# Sequence changes in a minibinder against a CpXC domain-containing protein

The target was a CpXC domain-containing protein from Actinomycetes.

Target sequence: MSVGGEAGGRFRDPRIHVWQLTHTVLVRCPACGGCALVLRDLDAADRVPELSSALSGRRRLRCRACGFGKDEFFSEFLFGGPVDPFFRLPLWLQAGCRGHVLWAYNVQHLDLLESWVAARLRERRAVPGSLSMLARLPAWVTSAKNRDDVLRAIHRMRASLPRS

Starting binder sequence: GDEYTVYVSKPRQFTFITRSEEFALELSDYLNALVDTDDPEEAEELEEEIEELIEAHEEATGEEIILREGPGEPQPFIRITRKPVP

Here is the predicted structure of the unmutated complex.
Amino acid sequence: MSVGGEAGGRFRDPRIHVWQLTHTVLVRCPACGGCALVLRDLDAADRVPELSSALSGRRRLRCRACGFGKDEFFSEFLFGGPVDPFFRLPLWLQAGCRGHVLWAYNVQHLDLLESWVAARLRERRAVPGSLSMLARLPAWVTSAKNRDDVLRAIHRMRASLPRS
Amino acid sequence: GDEYTVYVSKPRQFTFITRSEEFALELSDYLNALVDTDDPEEAEELEEEIEELIEAHEEATGEEIILREGPGEPQPFIRITRKPVP
Repeated sequence: MSVGGEAGGRFRDPRIHVWQLTHTVLVRCPACGGCALVLRDLDAADRVPELSSALSGRRRLRCRACGFGKDEFFSEFLFGGPVDPFFRLPLWLQAGCRGHVLWAYNVQHLDLLESWVAARLRERRAVPGSLSMLARLPAWVTSAKNRDDVLRAIHRMRASLPRS
Repeated sequence: GDEYTVYVSKPRQFTFITRSEEFALELSDYLNALVDTDDPEEAEELEEEIEELIEAHEEATGEEIILREGPGEPQPFIRITRKPVP
């Protein structure tokens, strides 16, 4: 029996919280509509421990398609899509599914969603006072009856990623 | 230190005020789950877990969590505001 991933249709929740997934966020560029990145300022975070937190407000918007860039300091954080927590721009990774909007901050987030939804056996250790990103998913995302529809939405989002 | 305000807009506006970054983040996880669920039994369980989370935090730290209530908004969201305290 495999530990920490898929093995025979099993997947164990790695207990990653949604706010741990905000180090890089894919958004729609406000200048050109292409795919841009919202990045945490790691140099400042490395030197100041309180700035290393999920609530560190120094963020950089960078679009490699058109060159648009913006640096900003935030004191308000809006977690839970379909916008990024900082610039409040539309997330790049979003898709309609069964009357709802499925979204992800980045590829890591999308990979976790796909692995969880596709798994035939989902494993989770109960830990009081902790609610991982996967544990907080609404029932319409995790329901076996919706699995194929949700996976198709995830595949559409993955196909939307720009090629290198 | 800093002061964190955790704001949730649905079903009614609630504002929670804390000096703990960790508590603010944990509370926001539960509030997002509460806003996202369409299962009334799950919603009731989450509300009980939130009450337990607040009580455990108050016992462990001595901090009184301040709760303010206001009218609801049509779109649900969770917002955390970080402010320095003099």

All structures here were predicted, and every binding outcome was computed from their interfaces rather than measured.

## Step 1: position 82

The first change was R to V at position 82, in strand 4 of the binder. The starting design had no reliable placement on the target, so R82 had no assignable partners.

The variant was predicted to bind more weakly, and the starting design remained the incumbent. A long, charged side chain had become short and nonpolar, but the new placement was also too uncertain to explain the loss.

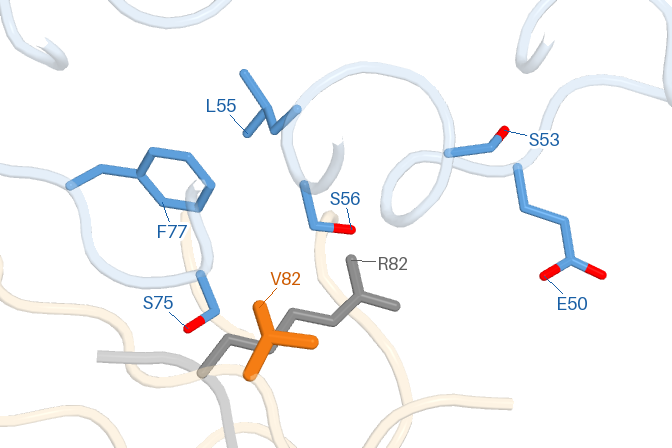
R to V at binder position 82, with the old side chain in gray, the new one in orange, and target residues including L55, S75 and F77 in blue. Each close-up shows one of several predicted models, with close polar atoms joined by dashes; the text counts only contacts that most of the models share.

## Step 2: positions 32 and 82

This step combined N to D at position 32, in binder helix 1, with R to S at position 82. Neither original residue had trustworthy contacts.

Predicted binding was weaker, and both changes were dropped. They made the binder more negative, but without a settled pose it was unclear whether charge mattered.

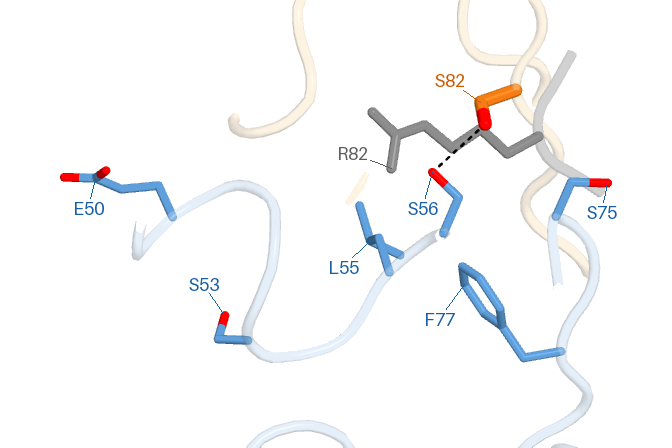
R to S at binder position 82, with target residues including L55, S56, S75 and F77.

## Step 3: positions 4 and 29

The binder received Y to V at position 4, in strand 1, and D to S at position 29, in helix 1. What the old residues touched was unknown.

The pair was predicted to bind more weakly than the incumbent. The complex stayed uncertain, and the effects of removing a ring and a charge could not be separated.

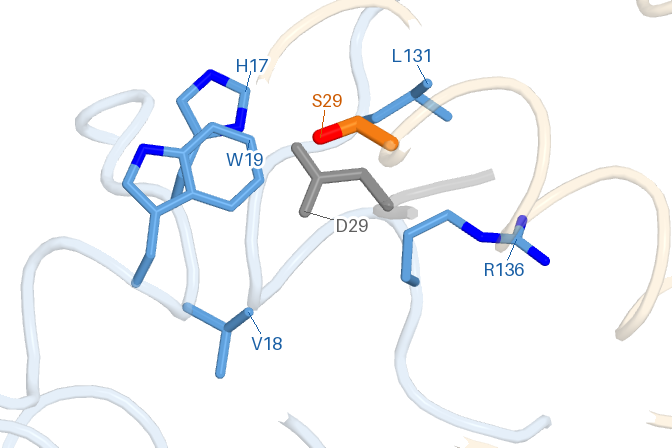
D to S at binder position 29, with target H17, V18, W19, L131 and R136.

## Step 4: position 25

L to H at position 25 put a more polar side chain on binder helix 1, where the leucine had no established partners.

This variant was also expected to bind more weakly and was set aside. Histidine generally favors helices less than leucine does, but there were no dependable contacts to support an explanation.

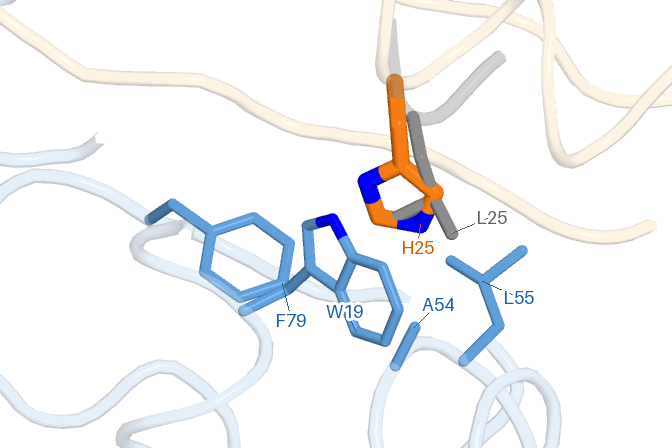
L to H at binder position 25, with target W19, A54, L55 and F79.

## Step 5: positions 25 and 53

The changes were L to V at position 25 and L to S at position 53, the latter in binder helix 2. Neither leucine could be reliably located against the target.

Modelled binding weakened, leaving the starting design as the incumbent. Both replacements may have made their helices less stable, though the unresolved pose offered no evidence.

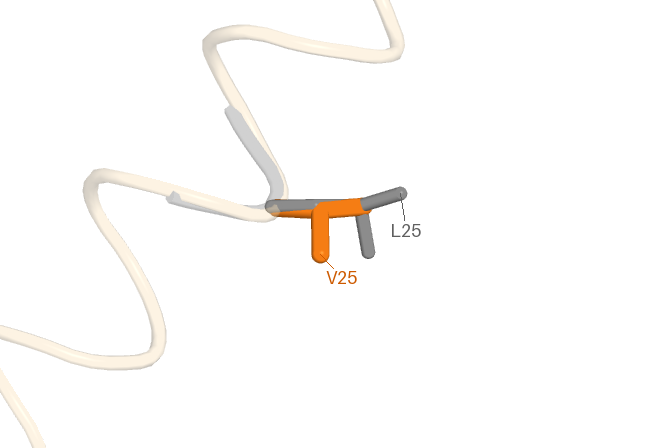
L to V at binder position 25, with the old binder laid onto the new pose and no target residue near enough to draw.

## Step 6: position 29

This step made a single change in binder helix 1, D to F at position 29. The aspartate's partners were undefined.

The variant was predicted to bind much more tightly and became the incumbent. The binder now had a credible pose, with F29 resting against target V18, W19 and F79. The large nonpolar ring probably suited this hydrophobic, aromatic patch far better than a carboxylate, which is costly to remove from water.

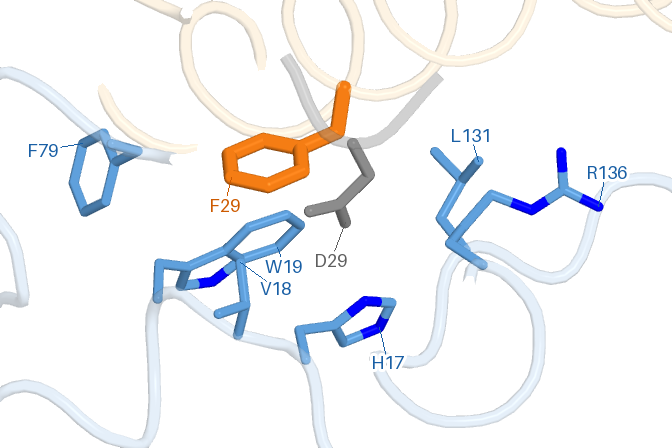
D to F at binder position 29, with target residues including V18, W19 and F79.

## Step 7: positions 29 and 81

F to D at position 29 was paired with T to I at position 81, in strand 4. Binder F29 had lain against target V18, W19 and F79, and binder T81 had hydrogen-bonded to target E76.

Predicted binding was much weaker, so the incumbent stayed. D29 hydrogen-bonded to target H17 and W19 and touched target L131, while I81 leaned on target E76. Neither position 29 nor binder L25 reached target F79 any longer. Given step 6, losing the ring was the likely main cause, and the new hydrogen bonds apparently did not compensate.

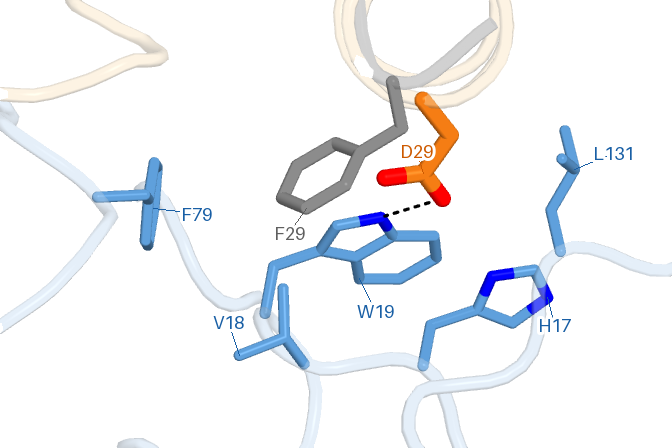
F to D at binder position 29, with target H17, V18, W19, F79 and L131.

## Step 8: positions 42 and 81

The changes were E to W at position 42, in helix 2, and T to H at position 81. Binder E42 had formed a salt bridge with target R136, and binder T81 a hydrogen bond with target E76.

This design was predicted to bind more tightly, and both changes were carried forward. W42 lay against target R125, while H81 only grazed target S75 and E76. An indole can pack favorably against arginine, which may have outweighed the lost polar contacts, but neither change was tested alone.

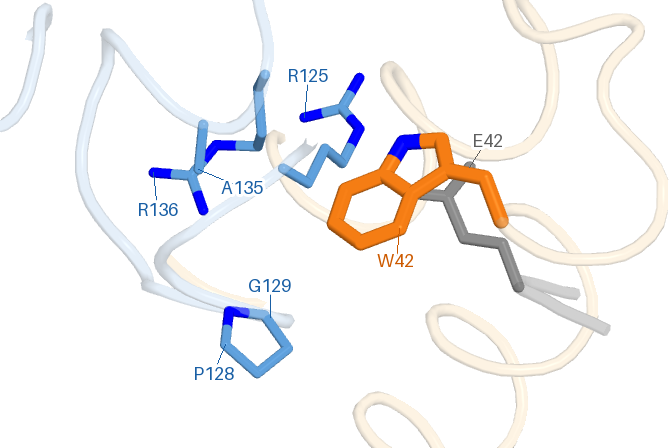
E to W at binder position 42, with target residues including R125, P128 and R136.

## Step 9: positions 25 and 26

Neighbors in binder helix 1 changed together: L to I at position 25 and E to F at position 26. L25 had contacted target W19, L55 and F79, and E26 had rested on target W19.

The result was predicted to bind much more weakly and was not kept. I25 retained target W19 and L55 but lost target F79, and F26 met target H17. The pose moved, and binder F77 parted from target G81, P82 and V83. Either isoleucine's branching near the backbone or the added ring could have disturbed the seating of the helix.

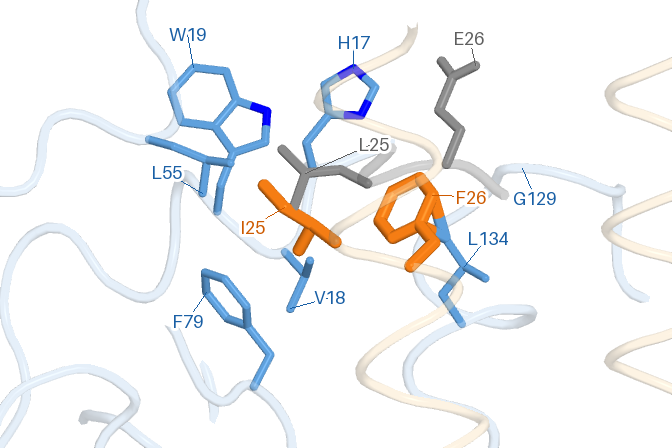
L to I at binder position 25 and E to F at position 26, with target residues including H17, W19, L55 and F79.

## Step 10: positions 21 and 77

This step joined E to A at position 21, in helix 1, with F to G at position 77, in strand 4. Binder E21 had touched target L55, and binder F77 had spread across target L78, G80, G81, P82 and V83.

Computed binding was tighter, making this the new incumbent. A21 only brushed target L55, and G77 scarcely reached target F79, so the contacts did not explain the gain. Removing a charge beside a leucine, or freeing the strand's backbone, might have helped.

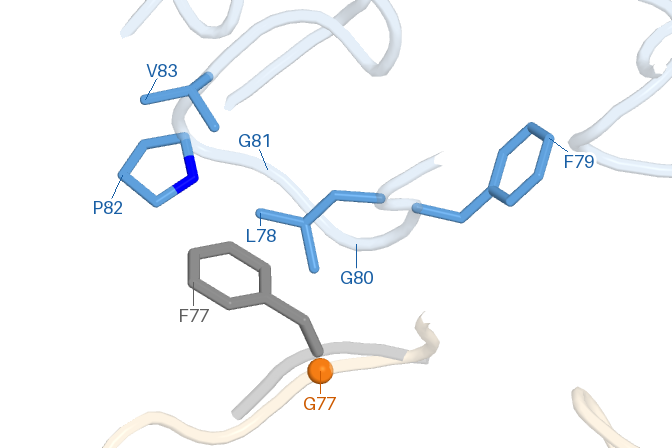
F to G at binder position 77, with target residues L78 through V83.

## Step 11: positions 21 and 80

A to V at position 21 came with I to V at position 80, in strand 4. Binder A21 had made marginal contact with target L55. Binder I80 had nestled against target L55 and F79, its backbone hydrogen-bonded to that of target F77.

The variant was expected to bind much more weakly, and the incumbent stood. V21 reached target L51, S52 and L55. V80 kept the backbone bond and target F79 but lost target L55, while binder L25 and F29 both lost target F79. A shorter residue at 80 may have loosened this cluster, or a larger one at 21 may have nudged the helix away.

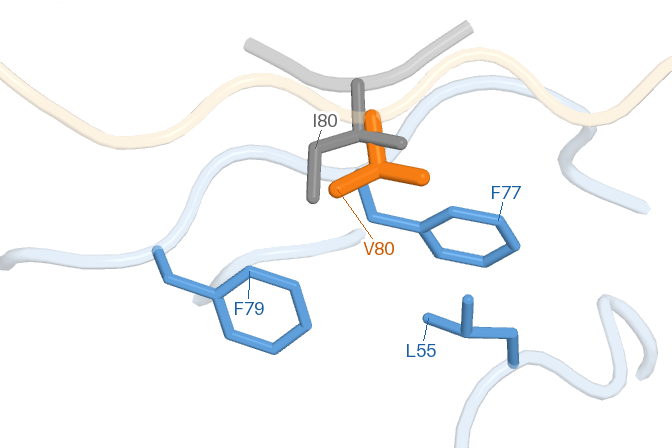
I to V at binder position 80, with target L55, F77 and F79.

## Step 12: positions 36 and 77

The binder took D to Y at position 36, in helix 1, and G to M at position 77. D36 had only skimmed target P138, as G77 had target F79.

Much weaker binding was predicted, and neither change was retained. Y36 found no consistent partner, while M77 touched target L78. Together with step 10, this suggested that bulk at binder position 77 was unhelpful, although both comparisons included a second change.

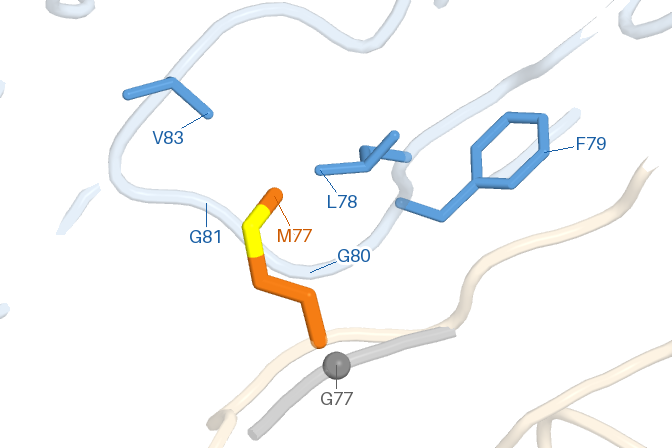
G to M at binder position 77, with target L78, F79, G80, G81 and V83.

## Step 13: positions 25 and 80

The changes were L to A at position 25 and I to L at position 80. Both binder residues had contacted target L55 and F79. L25 had also touched target W19, and I80 had paired with the backbone of target F77.

This design was predicted to bind much more weakly and was dropped. In an altered pose, A25 touched target W19 and L51, and L80 touched target L55 and F77 while keeping its backbone bond. Binder W42 gained target P128, but binder E26 lost target W19, and binder F29 and I78 stopped packing against target F79. The loss of packing around that target ring probably drove the decline, though either change could have triggered it.

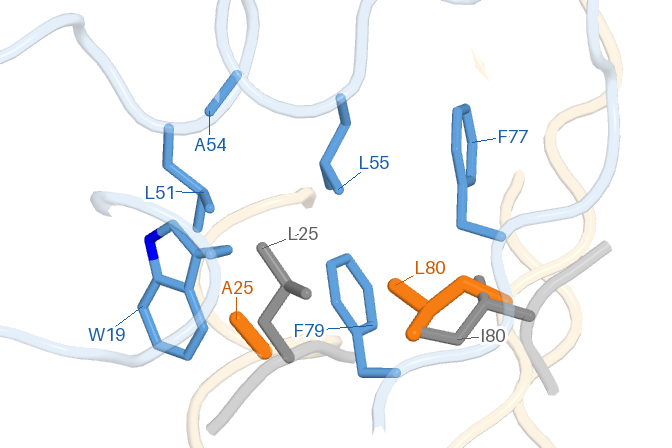
I to L at binder position 80 and L to A at position 25, with target residues including W19, L55, F77 and F79.

## Step 14: position 30

The only change was Y to R at position 30, in helix 1. Binder Y30 had lain against G129 and L131 in a target loop, hydrogen-bonding to the backbone of target S130 and L131.

Predicted binding was essentially unchanged, so the incumbent kept Y30. R30 still touched target L131 but placed a positive charge near target R136. That target arginine also gained a contact with binder W42 and a salt bridge with binder E49, which may have offset the repulsion and the lost hydrogen bonds.

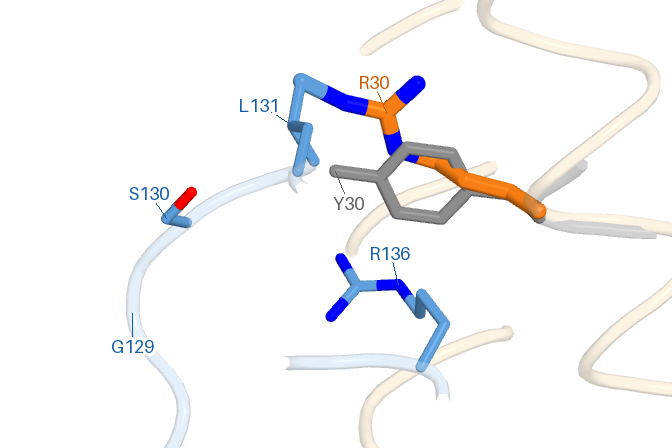
Y to R at binder position 30, with target G129, S130, L131 and R136.

## Step 15: positions 29 and 82

F to M at position 29 was combined with R to L at position 82. Binder F29 had engaged target V18, W19 and F79. Binder R82 had hydrogen-bonded to the backbone of target L55 and paired, backbone to backbone, with target S75.

The pair was modelled as binding much more weakly and was set aside. M29 touched target V18, W19 and L131, while L82 kept its backbone bond and leaned on target S75 but lost the bond to target L55. Binder I80 gained side-chain contact with target F77, yet binder positions 25, 29 and 80 all lost target F79, and binder E26 lost target W19. Flexible methionine may have organized the cluster less well than a ring, and the missing arginine may also have contributed.

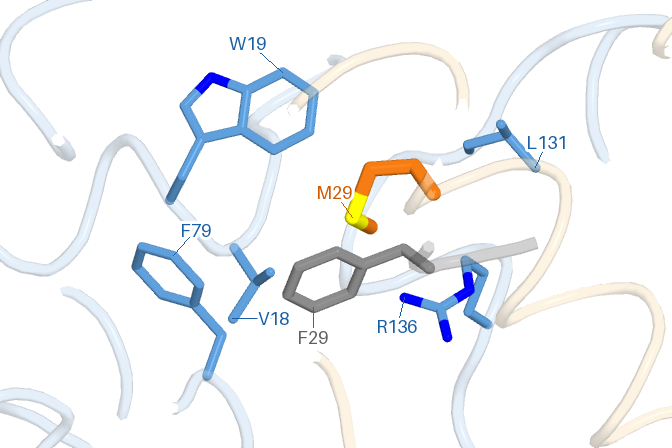
F to M at binder position 29, with target V18, W19, F79, L131 and R136.

## Step 16: positions 29 and 80

This step made F to I at position 29 and I to E at position 80. Binder F29 had contacted target V18, W19 and F79. Binder I80 had contacted target L55 and F79 and bonded to the backbone of target F77.

The variant was predicted to bind much more weakly, and the incumbent held. The binder could no longer be placed reliably, so no new contacts could be assigned. Removing the ring and bringing a charge to a nonpolar patch were both plausible causes.

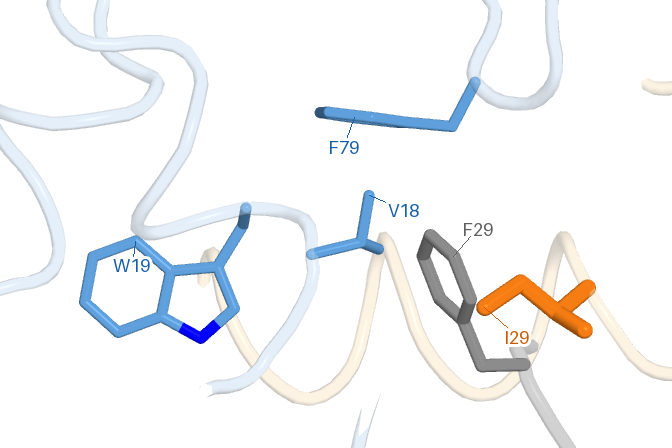
F to I at binder position 29, with target V18, W19 and F79.

## The best design

The incumbent from step 10 ranked highest, with a confidently modelled interface and much tighter predicted binding than the start. It carried D to F at position 29, E to W at position 42, T to H at position 81, E to A at position 21 and F to G at position 77.

Final binder sequence: GDEYTVYVSKPRQFTFITRSAEFALELSFYLNALVDTDDPEWAEELEEEIEELIEAHEEATGEEIILREGPGEPQPGIRIHRKPVP

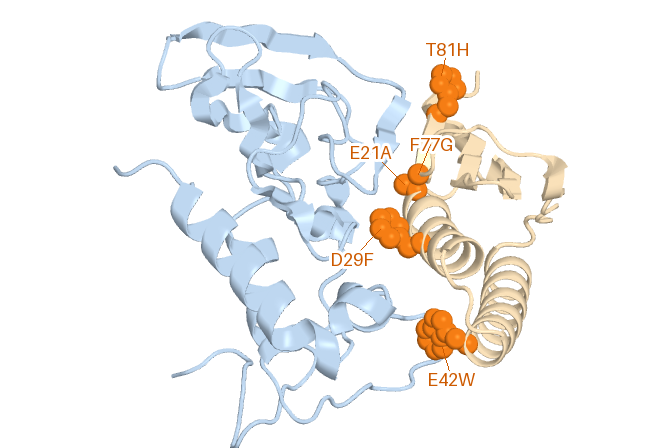
The whole final complex, with the target in pale blue, the binder in pale orange and side chains that differ from the start as orange spheres.

## What the predictions favored

Above all, the predictions favored nonpolar packing over target V18, W19, L55 and F79. Phenylalanine at binder position 29 had the clearest support. Binder L25 and I80 completed the cluster, with binder Y4 against target L55 and binder E26 against target W19. Shape seemed to matter, since even conservative replacements at 25 and 80 accompanied weaker predicted binding, though always alongside another change.

The favored pose also paired strands: the backbones of binder I78, I80 and R82 bonded to target F79, F77 and S75, respectively. Arginine appeared to suit this edge, where binder R79 formed a salt bridge with target E76 and binder R82 reached the backbone of target L55.

Elsewhere on the binder, position 30 accepted tyrosine or arginine. Small residues at 21 and 77 were favored as a pair, as were W42 and H81. The predictions argued against small or charged residues at 29, bulk at 77 (more tentatively), and most consistently any change that pulled the binder's hydrophobic cluster off target F79.